# Minibinder edits against 2-amino-4-hydroxy-6-hydroxymethyldihydropteridine pyrophosphokinase

Target sequence: MHRVFLSIGSNIGEKEKNCLQAIAILEQSGLIINKKSSIYITKPWGFKNQPDFANMAVEAFTDFDPRELLQLIKKIEKQMGRKSTIKYGPRIIDIDIIFYDNLIYESENLNIPHPLMHKRYFVLKPLVEIAPDFVHPVLGLTIKELFDNL

Starting binder: DEEWVIDKLEEIYKYLRDFSDELEFGDIDDEEDLEEFKKFVSKLLKFFAKLYKSGKIDKDSPEFKAIVRKFRRLRRRMKKKDPGYKFSIDDYL

The predicted pose of the binder on its target:
């Protein structure tokens, strides 16, 4: 079993329901969901008719290796109705692998830890709720410390 | 300054990830969509090159390296759909 942290987001349709549905499908696919954060909704400030984002994080356990987990994620995103970004705009669901154990892996199609996670409020806020003391394997800082550095 | 740069790098990263997936899974439906797709990729590439030339990107950072790798992957997948596709991030770096 490998410990993974996923970031789950939606900015169209029933956003909260979409995030929870993604978790249900992950669980049905064999992931053991150990912790779920609250869902955080942020409204655009000052400008525009942009949809709000719903974001959350999960801690899960899996026997999938990183490439198998990525393939499963892509399948779930397509199953939930993900369409061409050019044609349809915002995404019904986004699932990102943030951490996979303490793995450091960099390739053209998969980067673990996620290369921008430490700079993004919408990733760190849910993560600090469920895993404040987890140490970023490259940066050597806890999630709490990364969040406080924003 | 730095905050807006990070926001733009994340936008570029997400678009490149999404576009690679759309090409791989065959979500581009017709030639008009493919041409619009190529136009938008060209805009992202030129914008990223502008940020690079302005000195606002740390070329040793994990985000810079990840974005360059995604541009290279996207180019290879684009060439499978259109063998004549010529744009490359390497021409701007």
């Amino acid at each position: 079993m490998h410990r993974v942290f996923l970031s789950i987001g939606s900015n169209i349709g029933e956003k909260e329901k979409n995030c929870l549905q993604a978790i249900a499908i992950l669980e049905q696919s064999g992931l053991i969901i150990n912790k779920k954060s609250s869902i955080y909704i942020t409204k655009p400030w000052g400008f525009k008719n942009q949809p709000d984002f719903a974001n959350m994080a999960v801690e899960a356990f899996t026997d999938f290796d990183p490439r198998e987990l990525l393939q499963l994620i892509k399948k779930i995103e397509k199953q939930m109705g993900r369409k061409s970004t050019i044609k349809y705009g915002p995404r019904i669901i986004d699932i990102d692998i943030i951490f996979y154990d303490n793995l450091i892996y960099e390739s053209e199609n998969l980067n673990i830890p996620h290369p921008l996670m430490h700079k993004r409020y919408f990733v760190l806020k849910p993560l600090v709720e469920i895993a404040p003391d987890f140490v970023h394997p490259v940066l050597g800082l806890t999630i709490k410390e990364l969040f406080d550095n924003l | 300054d730095e905050e807006w740069v990070i926001d733009k790098l994340e936008e570029i990263y997400k678009y490149l990830r999404d576009f690679s997936d759309e090409l791989e899974f065959g979500d581009i439906d017709d030639e008009e969509d493919l041409e619009e797709f190529k136009k938008f990729v060209s805009k992202l590439l030129k914008f990223f090159a502008k940020l690079y030339k302005s000195g606002k990107i740390d070329k040793d950072s994990p985000e810079f390296k990840a974005i360059v790798r995604k541009f290279r992957r996207l180019r290879r997948r684009m060439k499978k759909k259109d063998p004549g596709y010529k744009f490359s991030i390497d021409d701007y770096l």

All structures and binding effects here are model predictions, and experiments might show otherwise.

## D29→N and F40→A

The starting binder, which is the current lead, has no reliable pose and so no assignable contacts. This mutant neutralizes a loop charge and removes a ring from helix 2. The result is a predicted loss, with the pose still too uncertain to explain it.

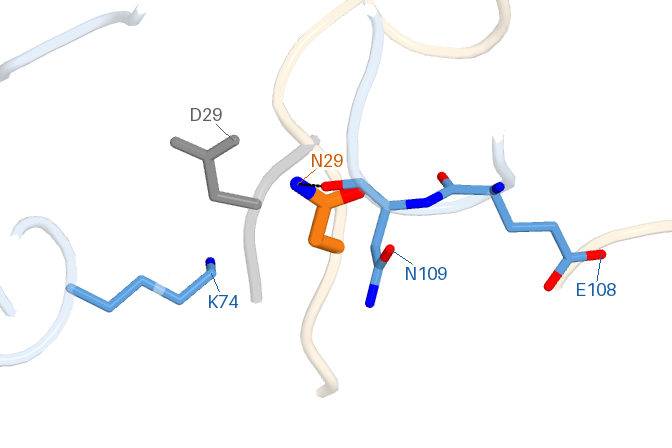
D29→N near target K74, E108 and N109, with the old binder laid onto the new pose (old side chain gray, new orange, target residues blue). These views use one predicted model apiece and draw its polar contacts as dashes; the text goes by what most predictions agree on, which may be fewer bonds.

## E36→F and F37→I

Helix 2 trades an acid for a ring, and the neighboring ring for a branched chain. A loss is predicted, and the binder remains unplaced.

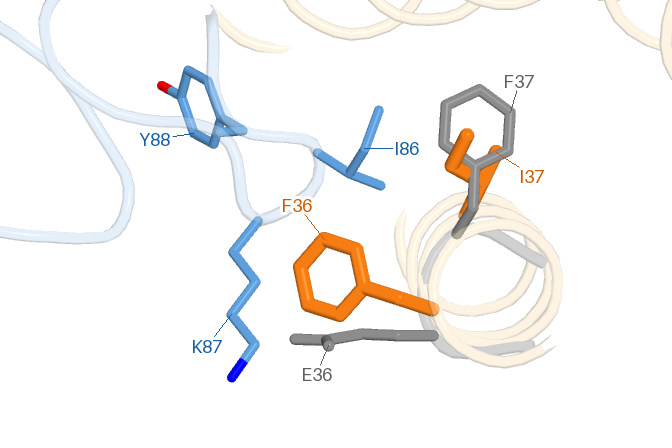
E36→F and F37→I with target I86, K87 and Y88.

## F19→E and D27→L

Helix 1 acquires a charge while the following loop gives one up. This too is a predicted loss, with no trustworthy contacts to interpret.

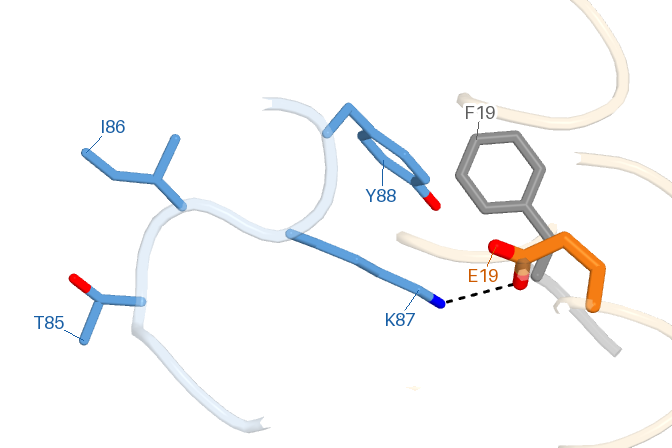
F19→E with target T85, I86, K87 and Y88.

## E22→W, E24→K, E36→P and R73→E

These edits enlarge a side chain and reverse a charge in helix 1, put proline in helix 2, and reverse a charge in helix 3. They bring a predicted loss and no settled pose. Proline can disrupt helices, but its effect is not isolated.

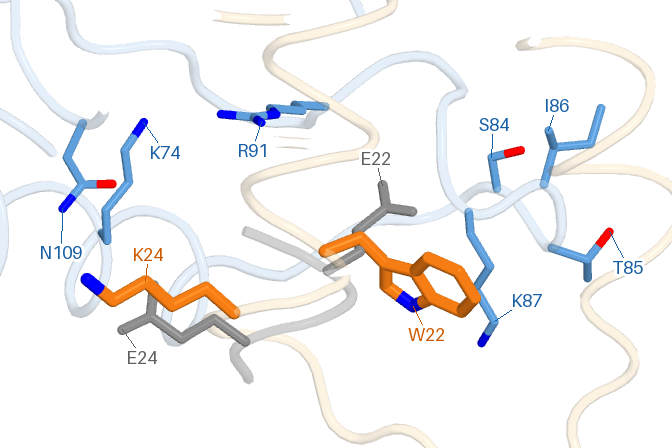
E22→W and E24→K with target K74, S84 to K87, R91 and N109.

## D27→Y and I28→L

Both edits fall in the loop after helix 1. The mutant shows a predicted loss, unexplained because its placement stays uncertain.

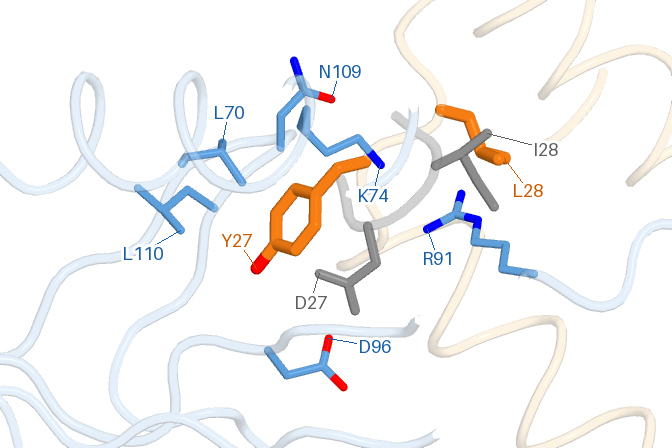
D27→Y and I28→L near target K74, R91, D96 and N109, with the old binder laid onto the new pose.

## K14→R, E36→F and P62→I

Each helix of the starting binder receives an edit. A large predicted gain follows, and this mutant becomes the current lead.

A defined pose emerges. Binder R14 lies against target W45 and forms salt bridges with D94 and D96, despite the nearby positive R91. Arginine's broad, flat guanidinium plausibly suits this combination of ring and acids. Binder F36 rests on target I86 and K87, and binder I62 on target V138. Credit cannot be divided, although E36→F was insufficient when paired with F37→I.

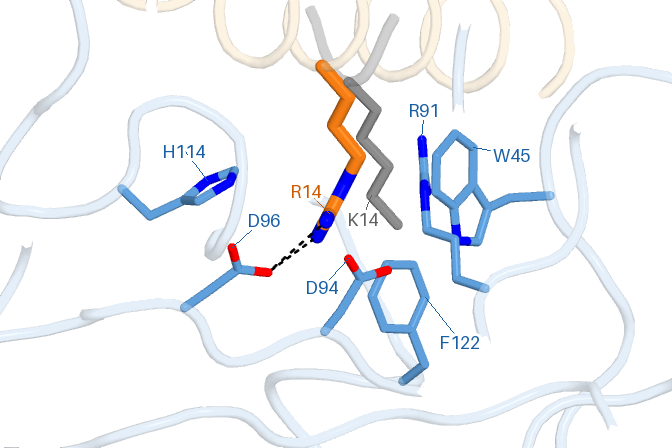
K14→R with target W45, R91, D94 and D96.

## E10→Q, S20→A and F25→L

In helix 1, E10 touches target W45 and L116 and pairs with R120. Binder S20 hydrogen-bonds to the target's E108 backbone, and F25 covers target L70, Q71 and K74. Replacing them gives a predicted loss.

Binder Q10 hydrogen-bonds to target D96 but forms no salt bridge, while A20 and L25 lack lasting contacts. Binder D7 also loses its pairing with target R120, so weaker charge matching may contribute.

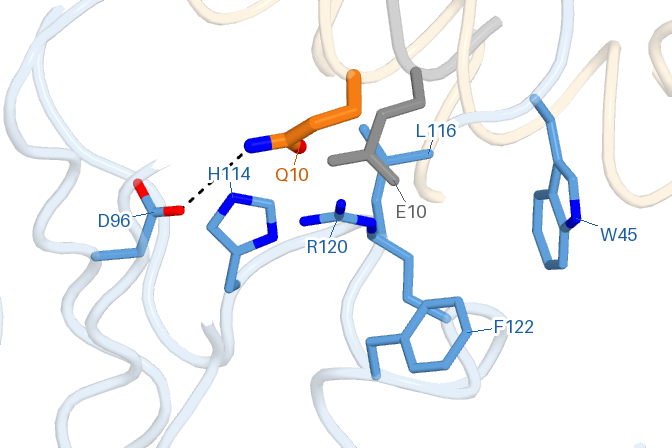
E10→Q with target W45, D96, L116 and R120.

## D7→N, K8→Q and R17→E

Along helix 1, D7 pairs with target R120, K8 has no regular partner, and R17 pairs with target D96 while sitting near positive K74 and R82. The mutant yields a predicted loss.

Binder N7 now touches target W45, and Q8 grazes F47. Binder E17 puts an acid beside target D96. Forfeited salt bridges and this repulsion are the likely costs.

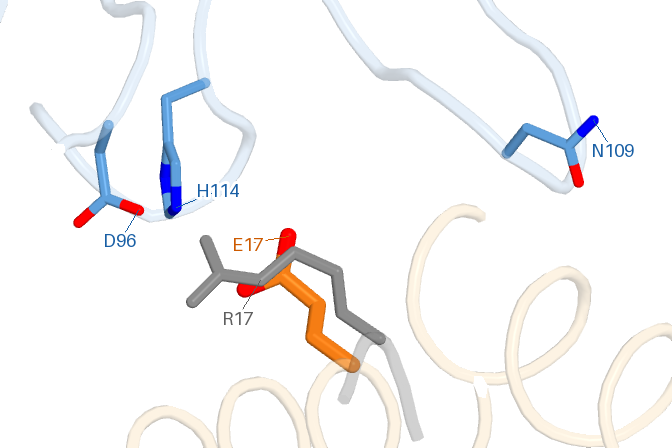
R17→E with target D96, N109 and H114.

## Y13→F, D21→E, F25→Q and R73→E

In helix 1, Y13 hydrogen-bonds to target N111 and nestles against H114, P115 and L116. Binder D21 pairs with target K74, F25 covers L70, Q71 and K74, and R73 in helix 3 pairs with target E106. The predicted loss is large.

No dependable pose survives. Losing the tyrosine hydroxyl, removing the ring at 25 or presenting an acid to target E106 and E108 could each matter.

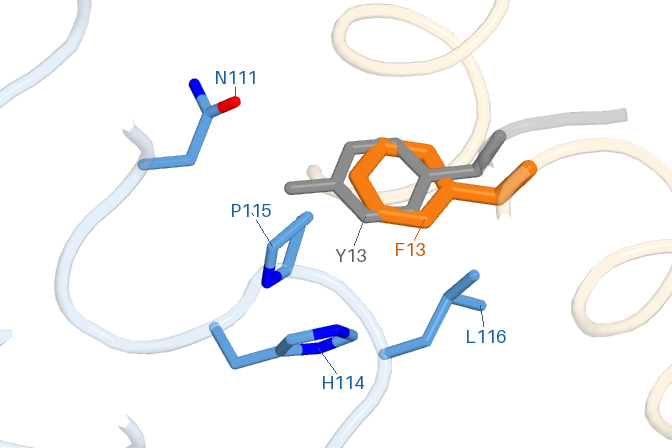
Y13→F with target N111, H114, P115 and L116.

## A66→T and K70→M

In helix 3, A66 touches target P115, while K70 hydrogen-bonds to target N111 and the backbone of S107 and E108. Here the outcome is a predicted gain, and the mutant takes over as the current lead.

Binder T66 reaches both N111 and P115 on the target, and M70 lies against E108. Added packing may outweigh the lost hydrogen bonds, particularly since lysine is costly to strip of water. Neither edit is tested alone.

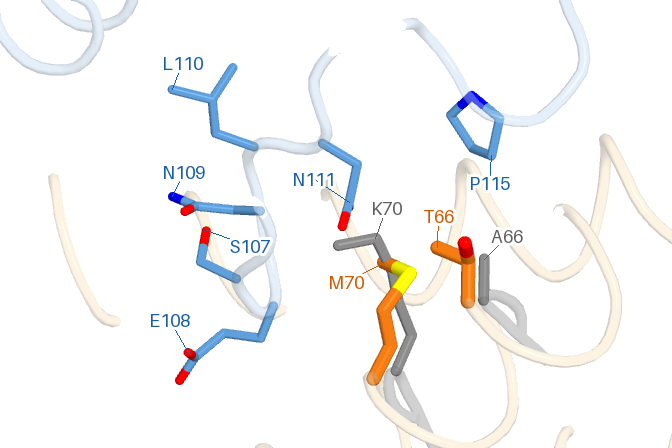
K70→M and A66→T with target S107, E108, N111 and P115.

## E11→I and E22→L

In helix 1, E11 touches target W45 and Y88, with a backbone hydrogen bond to the latter; E22 has no persistent contact. Predicted binding is essentially unchanged, so the current lead stands.

Binder I11 meets target W45 and G46, and L22 only brushes S84. One set of contacts seems to replace another without net benefit.

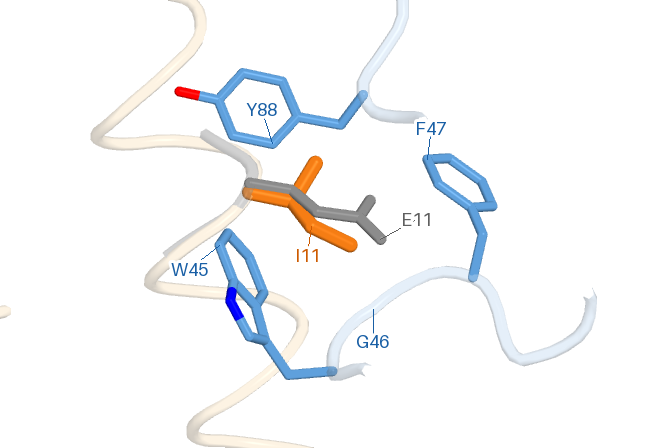
E11→I with target W45, G46, F47 and Y88.

## I6→V, S20→A, D21→T and D27→E

In helix 1, I6 rests on target K119 and R120, S20 hydrogen-bonds to the E108 backbone, and D21 engages K74 and N109 through polar bonds. The binder's loop residue D27 has no steady partner. Together the edits give a predicted gain and a new current lead.

Binder V6 keeps its packing and adds a backbone hydrogen bond to target R120. Binder A20 and T21 retain packing but surrender polar bonds. The longer E27 reaches target K78, and binder D18 now pairs with target K74 and R91. These salt bridges may drive the gain. S20→A also appeared in a losing mutant, so its own value is unclear.

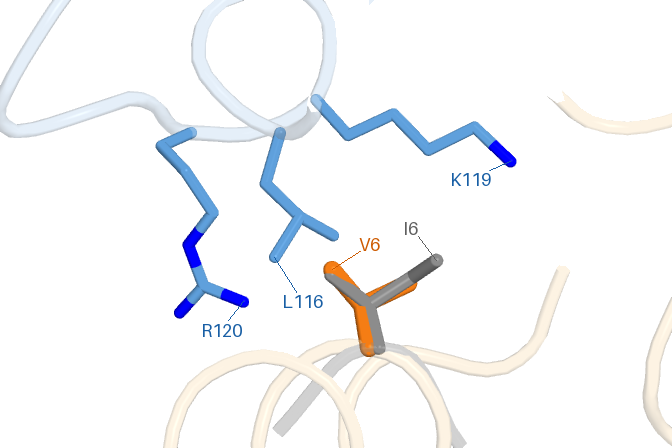
I6→V with target L116, K119 and R120.

## T21→R, F40→E, E63→D and R69→K

Binder T21 touches target K74, and F40 makes no sustained target contact. In helix 3, E63 pairs with target K119 and R69 with target E106. The combination produces a predicted loss.

Binder D63 and K69 preserve those salt bridges, and E40 stays off the target. Binder R21 adds contacts with target L70 and N109 but brings positive charge beside K74, whose pairing with binder D18 disappears. Replacing F40 may also weaken the binder's own core.

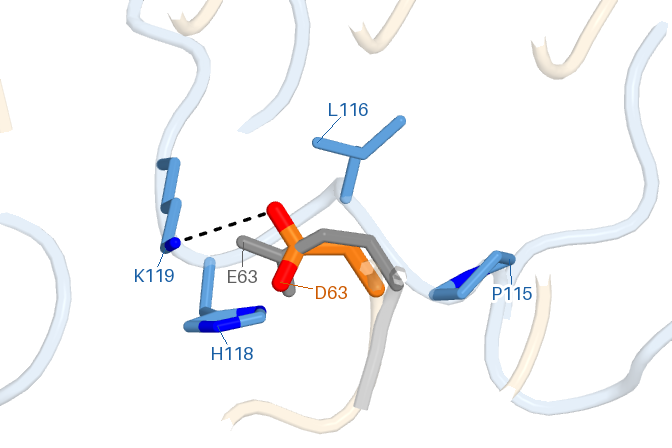
E63→D with target P115, L116, H118 and K119.

## E10→L, E11→I and R73→D

Binder E10 pairs with target R120 and, like E11, touches W45; R73 lies along target S107 and E108. A predicted loss results.

Binder L10 meets target L116 and F122, I11 meets F47, and D73 sits against the acidic E108. Since E11→I was tolerated earlier, suspicion falls on the lost salt bridge at 10 and the charge reversal at 73.

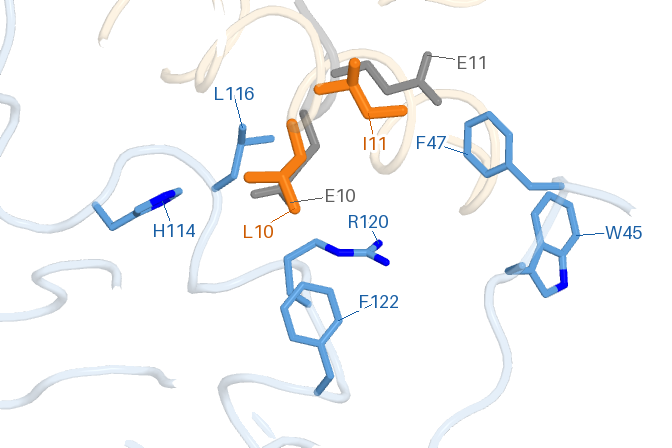
E10→L and E11→I with target W45, F47, L116, R120 and F122.

## Y13→Q, R17→M, E24→Q and I28→L

Binder Y13 covers target H114, P115 and L116, R17 pairs with D96, E24 pairs with R67, and I28 skims I86. This mutant suffers a large predicted loss.

The pose becomes unreliable, perhaps because aromatic packing and salt bridges are removed together.

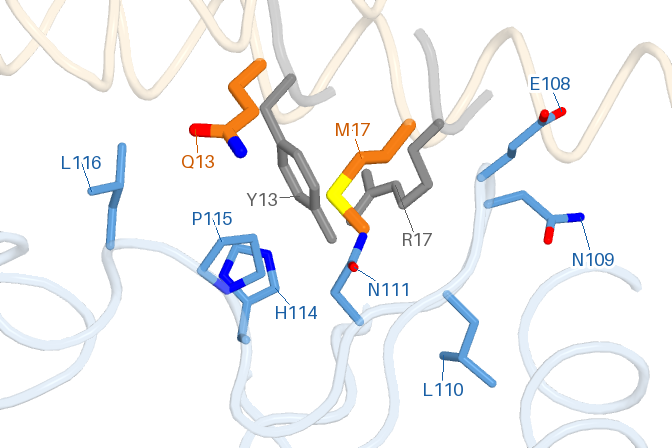
R17→M and Y13→Q with target E108, N109, H114, P115 and L116.

## Y15→F and S88→N

Y15 in helix 1 touches target T85, while the binder's loop residue S88 has no regular partner. Neither gain nor loss is predicted, and the current lead is kept.

Binder F15 meets target I86, and N88 remains unengaged. The hydroxyl at 15 appears dispensable.

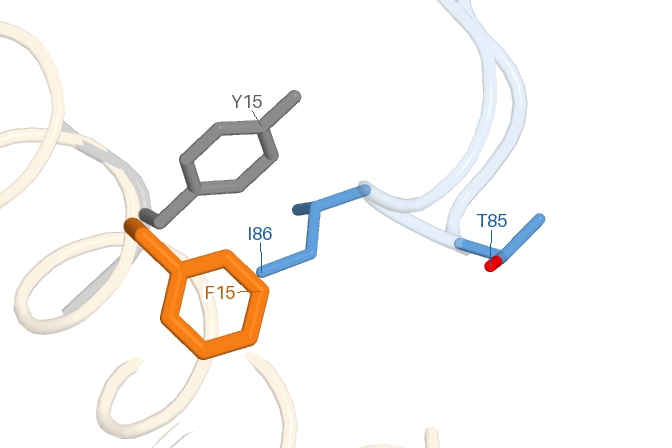
Y15→F with target T85 and I86.

## D1→Y, L9→I and Y13→L

At the binder's N-terminus, D1 pairs with target K119. In helix 1, L9 grazes target L116, and Y13 covers H114, P115 and L116. The edits cause a large predicted loss.

Binder Y1 touches target K119 without a salt bridge, and I9 packs against L116. Binder L13 keeps target P115 and L116 but misses H114, while binder D7 and E10 leave target W45. Every replacement of Y13 accompanies a large predicted loss, suggesting that both ring and hydroxyl matter, though other edits always come with it.

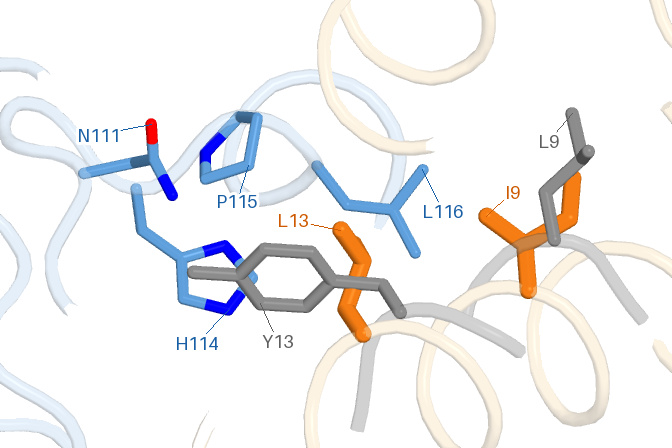
Y13→L and L9→I with target N111, H114, P115 and L116.

## What this target wants from a binder

The best design carries I6→V, K14→R, S20→A, D21→T, D27→E, E36→F, P62→I, A66→T and K70→M. It has a confidently modelled interface and a large predicted gain over the start.

Final binder: DEEWVVDKLEEIYRYLRDFATELEFGEIDDEEDLEFFKKFVSKLLKFFAKLYKSGKIDKDSIEFKTIVRMFRRLRRRMKKKDPGYKFSIDDYL

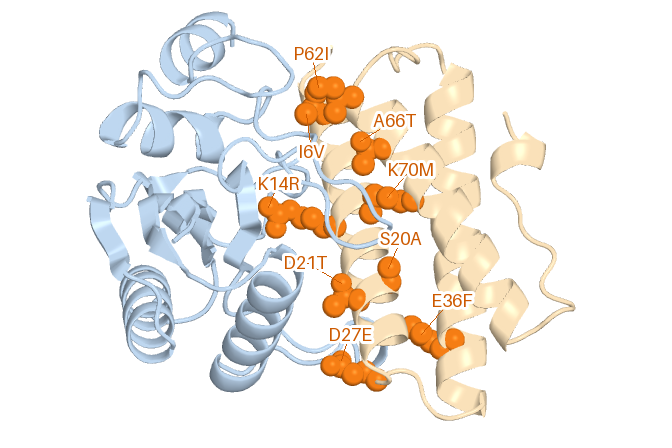
The whole final complex, with the target pale blue, the binder pale orange and side chains that differ from the start as orange spheres.

The predictions favor an interface carried by helix 1, with tyrosine at 13 against target H114, P115 and L116, and arginines at 14 and 17 facing the acidic D94 and D96 patch. They favor acids opposite the target's basic residues: binder positions 7 and 10 at R120, 18 at K74, R82 and R91, 24 at R67, 27 at K78, and 1 and 63 at K119.

Supporting contacts come from binder F36 on target I86 and Y88, and from uncharged I62, T66 and M70 along target P115, N111 and E108. Small residues suit binder positions 20 and 21, while basic ones at 69, 73 and 77 complement target E106 and E108. Positions 11 and 15 tolerate the substitutions tried.

The predictions disfavor replacing binder Y13 or F25, neutralizing E10, and placing acids at 17 or 73. Because edits always come in groups, these preferences remain inferences.